Client: One isoleucine, in a loop of the target, has three of my nanobody's aromatic side chains gathered against it. The target is a putative quinol monooxygenase from Actinomycetes.

Its sequence is: MSYVVRATWTSTADSVDVIGEVLRELAPLSRQEPGNELYVVHQEPNQPLVFHLFEVYTDEEAYRAHGESDHFQRLAVEKAIPILKSREREFHLTLDF

The starting nanobody is: QVQLQESGGGLVQPGGSLRLSCIASGRTSGILQLGWFRQVPGKERTFVSGIILRNDDTYYVNSVKGRFTISRDRAKNTVYLQMNSLKPEDTAVYYCAAFIIEPERRYWGQGTQVTVSS

The predicted pose of the binder on its target:
Amino acid sequence: MSYVVRATWTSTADSVDVIGEVLRELAPLSRQEPGNELYVVHQEPNQPLVFHLFEVYTDEEAYRAHGESDHFQRLAVEKAIPILKSREREFHLTLDF
Amino acid sequence: QVQLQESGGGLVQPGGSLRLSCIASGRTSGILQLGWFRQVPGKERTFVSGIILRNDDTYYVNSVKGRFTISRDRAKNTVYLQMNSLKPEDTAVYYCAAFIIEPERRYWGQGTQVTVSS
């Protein structure tokens, strides 16, 4: 059973380049975390200001460790999140099928 | 619980300069970033520049890079925006902003008008 996070980061025309630069660095660092199983940044073809993050962690504690990591604190908490138009998250558990 | 007070706005000709100041007061210990946003009537408030309080790293929207400089005075909880080479498109109300992560919240000042016109 893995912990799934579906995040939506909405930027503006003025912030989109900064947010994109953050995610370019944040994604590979997040994938290197021991508890990260998947980290996929993606967009709808016609919504260039909206970034979707599909994340899978071994458990909720691994997700908490992601949030406390130096790279998340430095890149997301201190830089990106303060300038996003909105930030939404949904949490799910994988089913064993 | 955080109060922000801006000053330094005004009317200036194209190519001119202004320096904005913002004093943060109240419960300021949780602030992670101070910064500047601006708003043109009929549009939403947009990011201009930020300074990260942990290490004083700065960043800017592309349209102001090389022209605007954000800085701060740690002792006075004051952030500054030096605006050089001003253009008519820089005309806006400028807002100081403070960001706290827990809870995730942004505080705003009252705004100061900057008008760049011949």

Consultant: That is the target's Ile83, met by the binder's Phe37, Phe47 and Tyr59, numbering straight along each chain rather than by an antibody scheme. The site also takes in the neighboring helix, including Val77, Glu78 and Lys79, a patch around Asp14, and the strand bearing Lys85 and Arg87. All structures and outcomes here are computed, and none has been tested by experiment.

Client: The binder's Ile101, in CDR3, rests against the target's Val77. Is predicted binding gained or reduced with Ile101→Tyr?

Consultant: Gained, so Tyr101 enters the working design. Its partner is still Val77. A broad ring probably covers that hydrophobic spot on the helix better than a branched chain does.

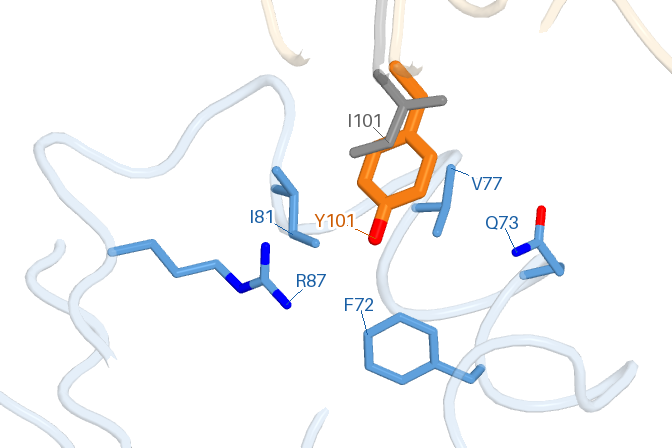
Ile101→Tyr near the target's Phe72, Val77 and Ile81, with the old side chain in gray, the new one in orange and target residues in blue. Only one of the repeated predictions is pictured each time, with dashes for its possible hydrogen bonds; the text follows the consensus of the predictions, so the two can differ.

Client: Phe99, also in the binder's CDR3, lies against the target's Ile81 and Pro82. Where does Phe99→Tyr land relative to the working design?

Consultant: Below it in the predictions, so Phe99 stays. Tyrosine keeps both contacts, while the binder's Glu104 gains a salt bridge to the target's Arg89 and loses touch with Ile81. The hydroxyl may be awkward beside nonpolar partners, but the contacts don't settle the cause.

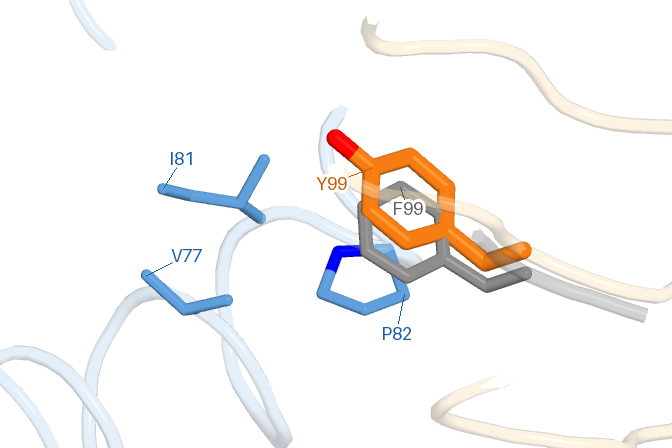
Phe99→Tyr beside the target's Val77, Ile81 and Pro82.

Client: Tyr101 sits on the target's Val77. Is the Tyr101→Gln version expected to be a better binder than the working design?

Consultant: No, a poorer one. Glutamine still reaches Val77, but a flexible chain ending in a polar amide likely gives it less hydrophobic cover than the ring.

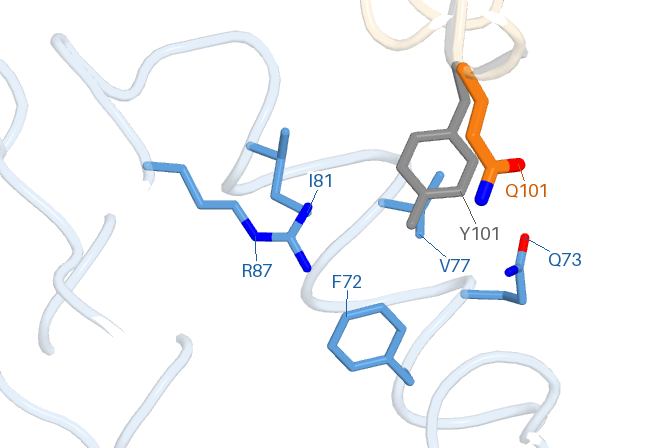
Tyr101→Gln with the target's Gln73, Val77 and Ile81.

Client: Is modelled binding better after Tyr101→Arg, at that same Val77 contact, or not?

Consultant: It's much worse. Arginine keeps the contact and even adds a hydrogen bond to the target's Gln73. Presumably that bond cannot pay for losing the ring and bringing a charge to a hydrophobic patch.

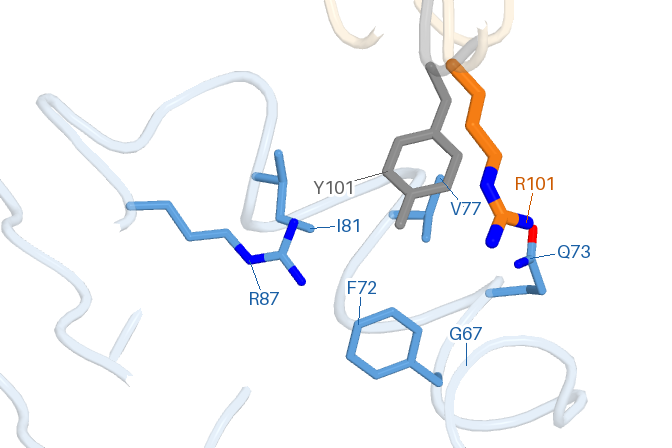
Tyr101→Arg among the target's Phe72, Gln73, Val77 and Arg87.

Client: The binder's Arg106, in CDR3, hydrogen-bonds to the backbone of the target's Pro82 and Leu84. Does Arg106→Gly gain or reduce predicted binding?

Consultant: It reduces it, and Arg106 stays. Glycine makes no lasting contact with the target. Arginine's long reach and multiple donors suit a loop's exposed carbonyls, so losing those bonds is the likely cost.

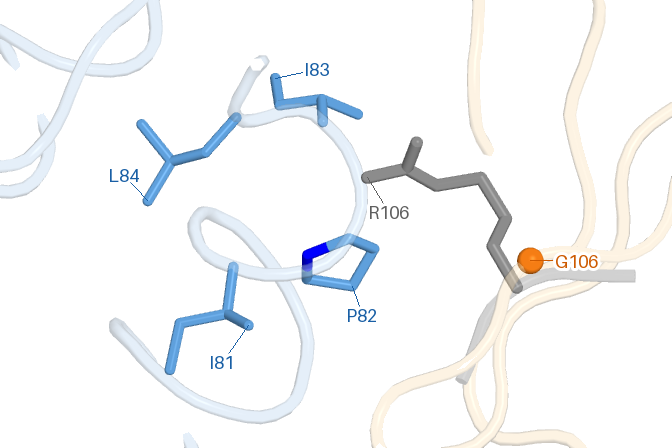
Arg106→Gly beside the target's loop from Ile81 to Leu84.

Client: Arg54, in the binder's CDR2, leans on the target's Glu78 and forms a salt bridge with it. Where does Arg54→Lys land?

Consultant: Below the working design, as modelled. Lysine preserves the salt bridge but not the packing. That suggests charge is only part of the job, with arginine's flat guanidinium group also supplying useful surface.

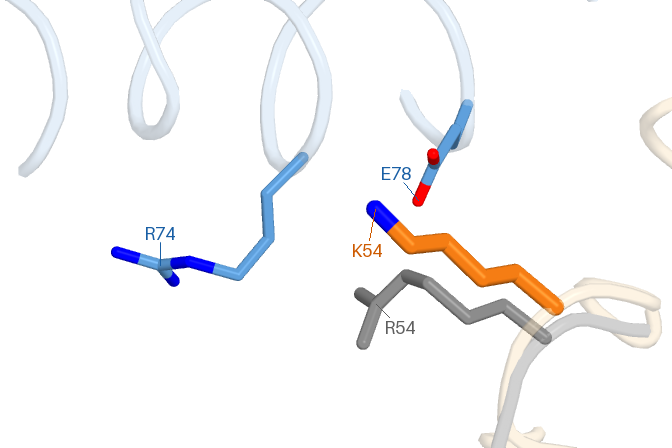
Arg54→Lys with the target's Arg74 and Glu78.

Client: Phe99 covers the target's Ile81 and Pro82. Does Phe99→Pro make a better binder in the predictions?

Consultant: No, a far poorer one. No reliable bound arrangement emerges, so there are no new contacts to read. Proline removes the aromatic ring and constrains the backbone at the base of CDR3, and either could be responsible.

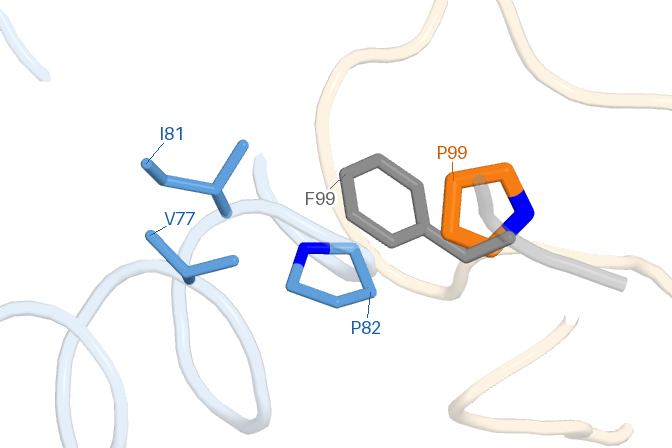
Phe99→Pro, laid onto the earlier design's pose, near the target's Val77, Ile81 and Pro82.

Client: The binder's Ile52, in CDR2, nestles against the target's Glu78 and Lys79. Is binding predicted to be better after Ile52→Tyr, or not?

Consultant: Far worse, and Ile52 stays. The variant cannot be placed on the target with any confidence. Isoleucine can lie along the carbon stems of those charged side chains, and tyrosine may simply be too bulky for the space.

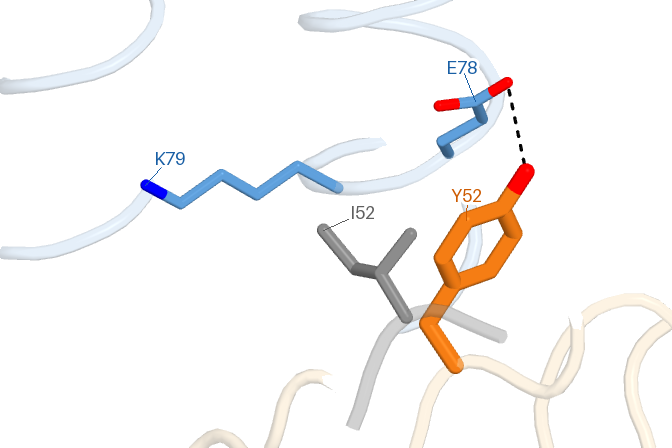
Ile52→Tyr beside the target's Glu78 and Lys79.

Client: Back to Tyr101, on the target's Val77. Is expected binding gained or reduced with Tyr101→Leu?

Consultant: Reduced. Leucine also touches Val77, yet like the original isoleucine it falls short of tyrosine. Being hydrophobic appears insufficient here, which points to size or shape.

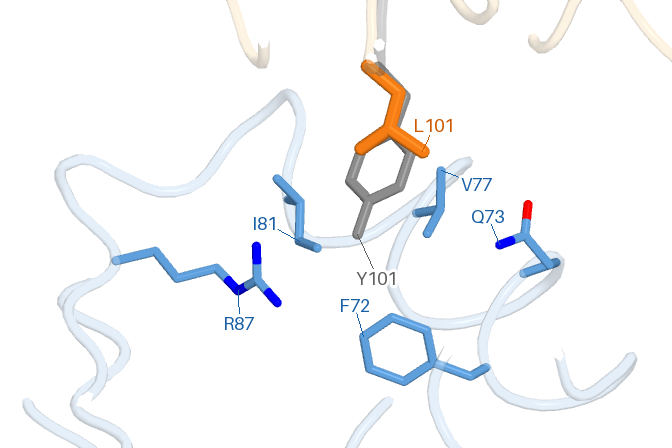
Tyr101→Leu near the target's Phe72, Val77 and Ile81.

Client: And where does Tyr101→Phe, again facing Val77, land relative to the working design?

Consultant: On par in the predictions, so Tyr101 is kept. Phenylalanine makes the same contact. Since the two differ only by a hydroxyl, the ring seems to be what counts.

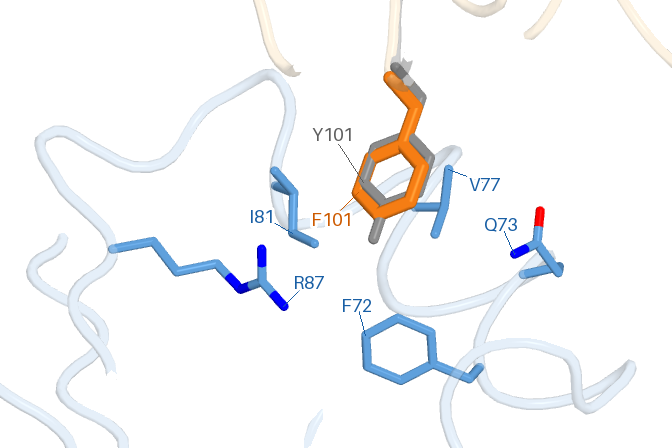
Tyr101→Phe near the target's Phe72, Val77 and Ile81.

Client: Is the Tyr101→Trp version, with a larger ring at the Val77 contact, predicted to be the better binder?

Consultant: No, they're about level, and tyrosine remains. Tryptophan reaches the target's Phe72 and Ile81 as well as Val77, and the binder's Phe99 now touches Val77 too. The extra contacts bring no clear benefit, so a single ring may already capture what this patch offers.

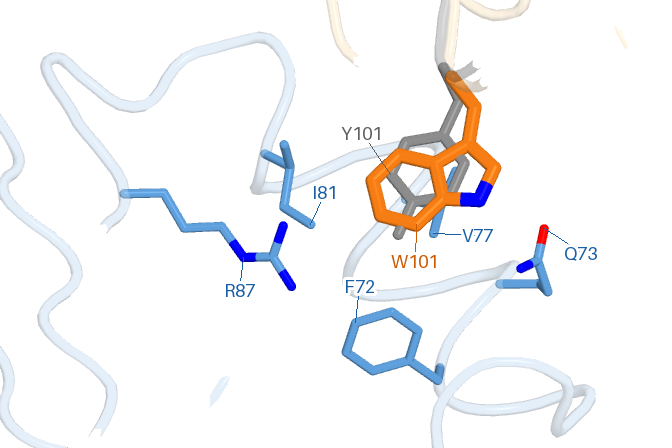
Tyr101→Trp with the target's Phe72, Val77 and Ile81.

Client: Is computed binding better after Tyr101→Val, which sets a small side chain opposite Val77, or not?

Consultant: It's much worse. Valine still meets Val77, but two framework contacts disappear: the binder's Phe37 comes off Ile83, and its Glu44 no longer packs against Lys85. So short a side chain may let the whole nanobody settle differently.

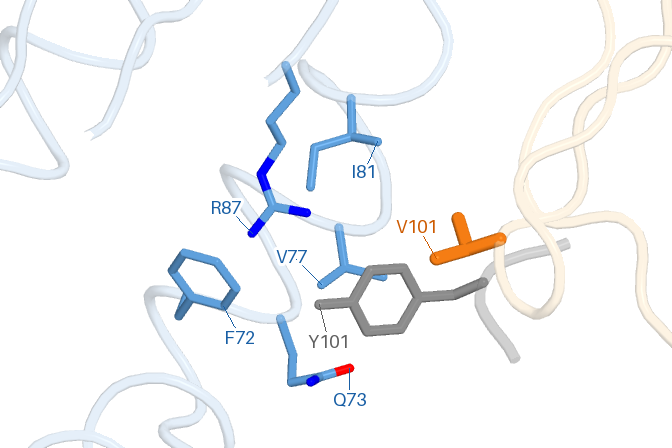
Tyr101→Val near the target's Phe72, Val77 and Ile81.

Client: What about Phe99→Val, where the ring meets the target's Ile81 and Pro82? Is predicted binding gained or reduced?

Consultant: Sharply reduced, with no trustworthy complex to inspect. Valine lacks proline's backbone restriction and still fares badly, so the missing ring is the likelier common cause. Aromatic faces often stack well on prolines such as Pro82.

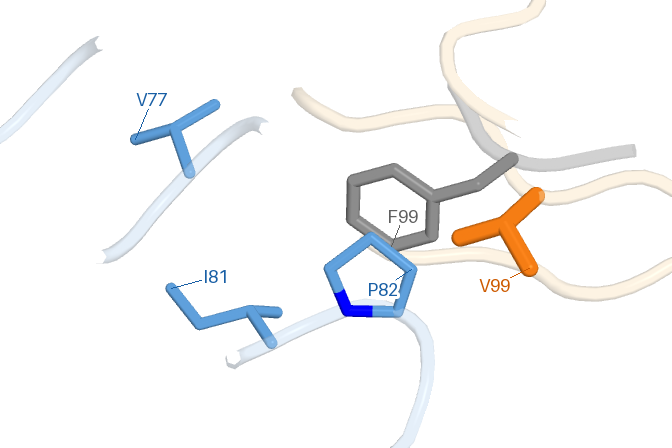
Phe99→Val beside the target's Val77, Ile81 and Pro82.

Client: The binder's Leu32, in CDR1, only grazes the target's Val77. Where does Leu32→Val land?

Consultant: Above the working design, as predicted, so Val32 joins Tyr101. Valine likewise just brushes Val77, and the binder's Glu104 loses its contact with Ile81. The contacts don't explain the gain. Perhaps the shorter side chain helps the binder's own loops sit comfortably.

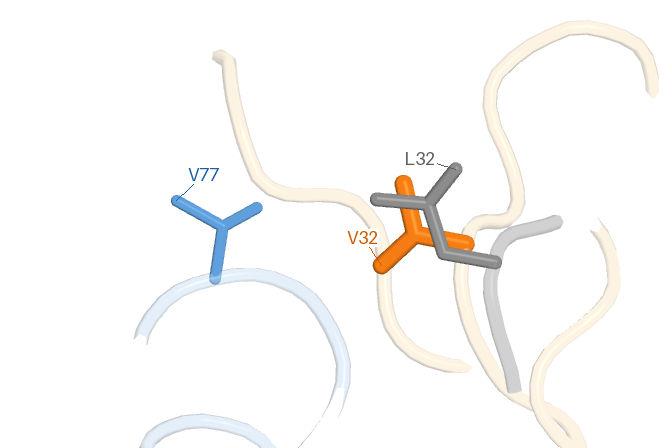
Leu32→Val beside the target's Val77.

Client: With Val32 in place, Phe99 still lies on the target's Ile81 and Pro82. Is the Phe99→Tyr version now expected to be a better binder?

Consultant: No, they're on par, and Phe99 stays. Tyrosine holds the same two contacts. This edit was a setback alongside Leu32, so tolerance for the hydroxyl seems to depend on the surroundings, though neither trial favors it.

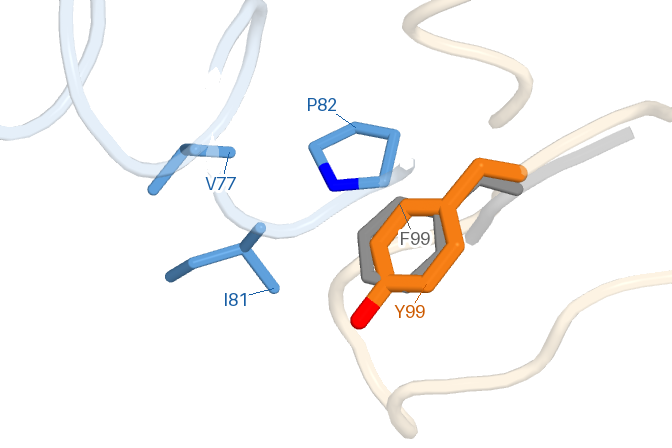
Phe99→Tyr in the Val32 design, with the target's Val77, Ile81 and Pro82.

Client: The binder's Gln33, in CDR1, hydrogen-bonds to the backbone of the target's Glu78 and touches Pro82. Is modelled binding better after Gln33→Asn, or not?

Consultant: Better, yes, and Asn33 is carried forward. It keeps both interactions with a side chain one carbon shorter. Elsewhere, the binder's Phe47 picks up the target's Ser15 and Glu104 regains Ile81, although Arg54 comes near the like charge of the target's Arg74. The shorter amide may allow a closer fit while giving up less flexibility on binding.

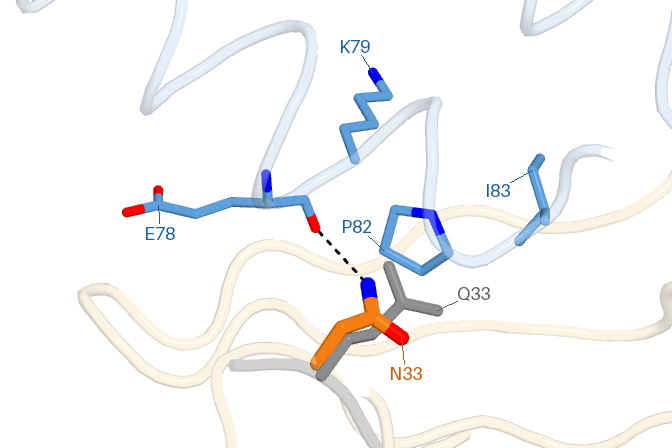
Gln33→Asn with the target's Glu78, Lys79, Pro82 and Ile83.

Client: Which design comes out best overall?

Consultant: The one carrying Leu32→Val/Gln33→Asn/Ile101→Tyr. It is predicted to bind far better than the start, with a confidently modelled interface in which Val32 now rests against the target's Glu78.

Its sequence is: QVQLQESGGGLVQPGGSLRLSCIASGRTSGIVNLGWFRQVPGKERTFVSGIILRNDDTYYVNSVKGRFTISRDRAKNTVYLQMNSLKPEDTAVYYCAAFIYEPERRYWGQGTQVTVSS

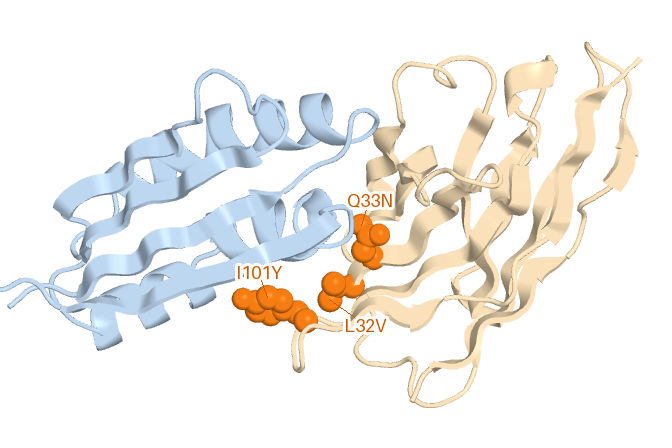
The final complex, with the target in pale blue, the binder in pale orange and the side chains that differ from the start as orange spheres.

Client: So what does this target want from a binder?

Consultant: The predictions favor aromatic cover over its hydrophobic stretch from Val77 to Ile83. That means a ring at binder position 101 for Val77, whether tyrosine, phenylalanine or tryptophan, and one at 99 for Ile81 and Pro82, where phenylalanine is the safest. Phe37, Phe47 and Tyr59 surround Ile83, though no trial varies them.

Around that core, they favor arginine at 106 for the loop backbone and arginine over lysine at 54 for Glu78. Near the helix, compact residues do well: valine at 32, asparagine at 33 for the backbone of Glu78, and isoleucine at 52.

They disfavor aliphatic, amide or positively charged side chains at 101, valine or proline at 99, tyrosine's bulk at 52 and glycine at 106. An added hydrogen bond or salt bridge is not enough on its own to improve predicted binding, so avoid giving up a well-seated ring to get one.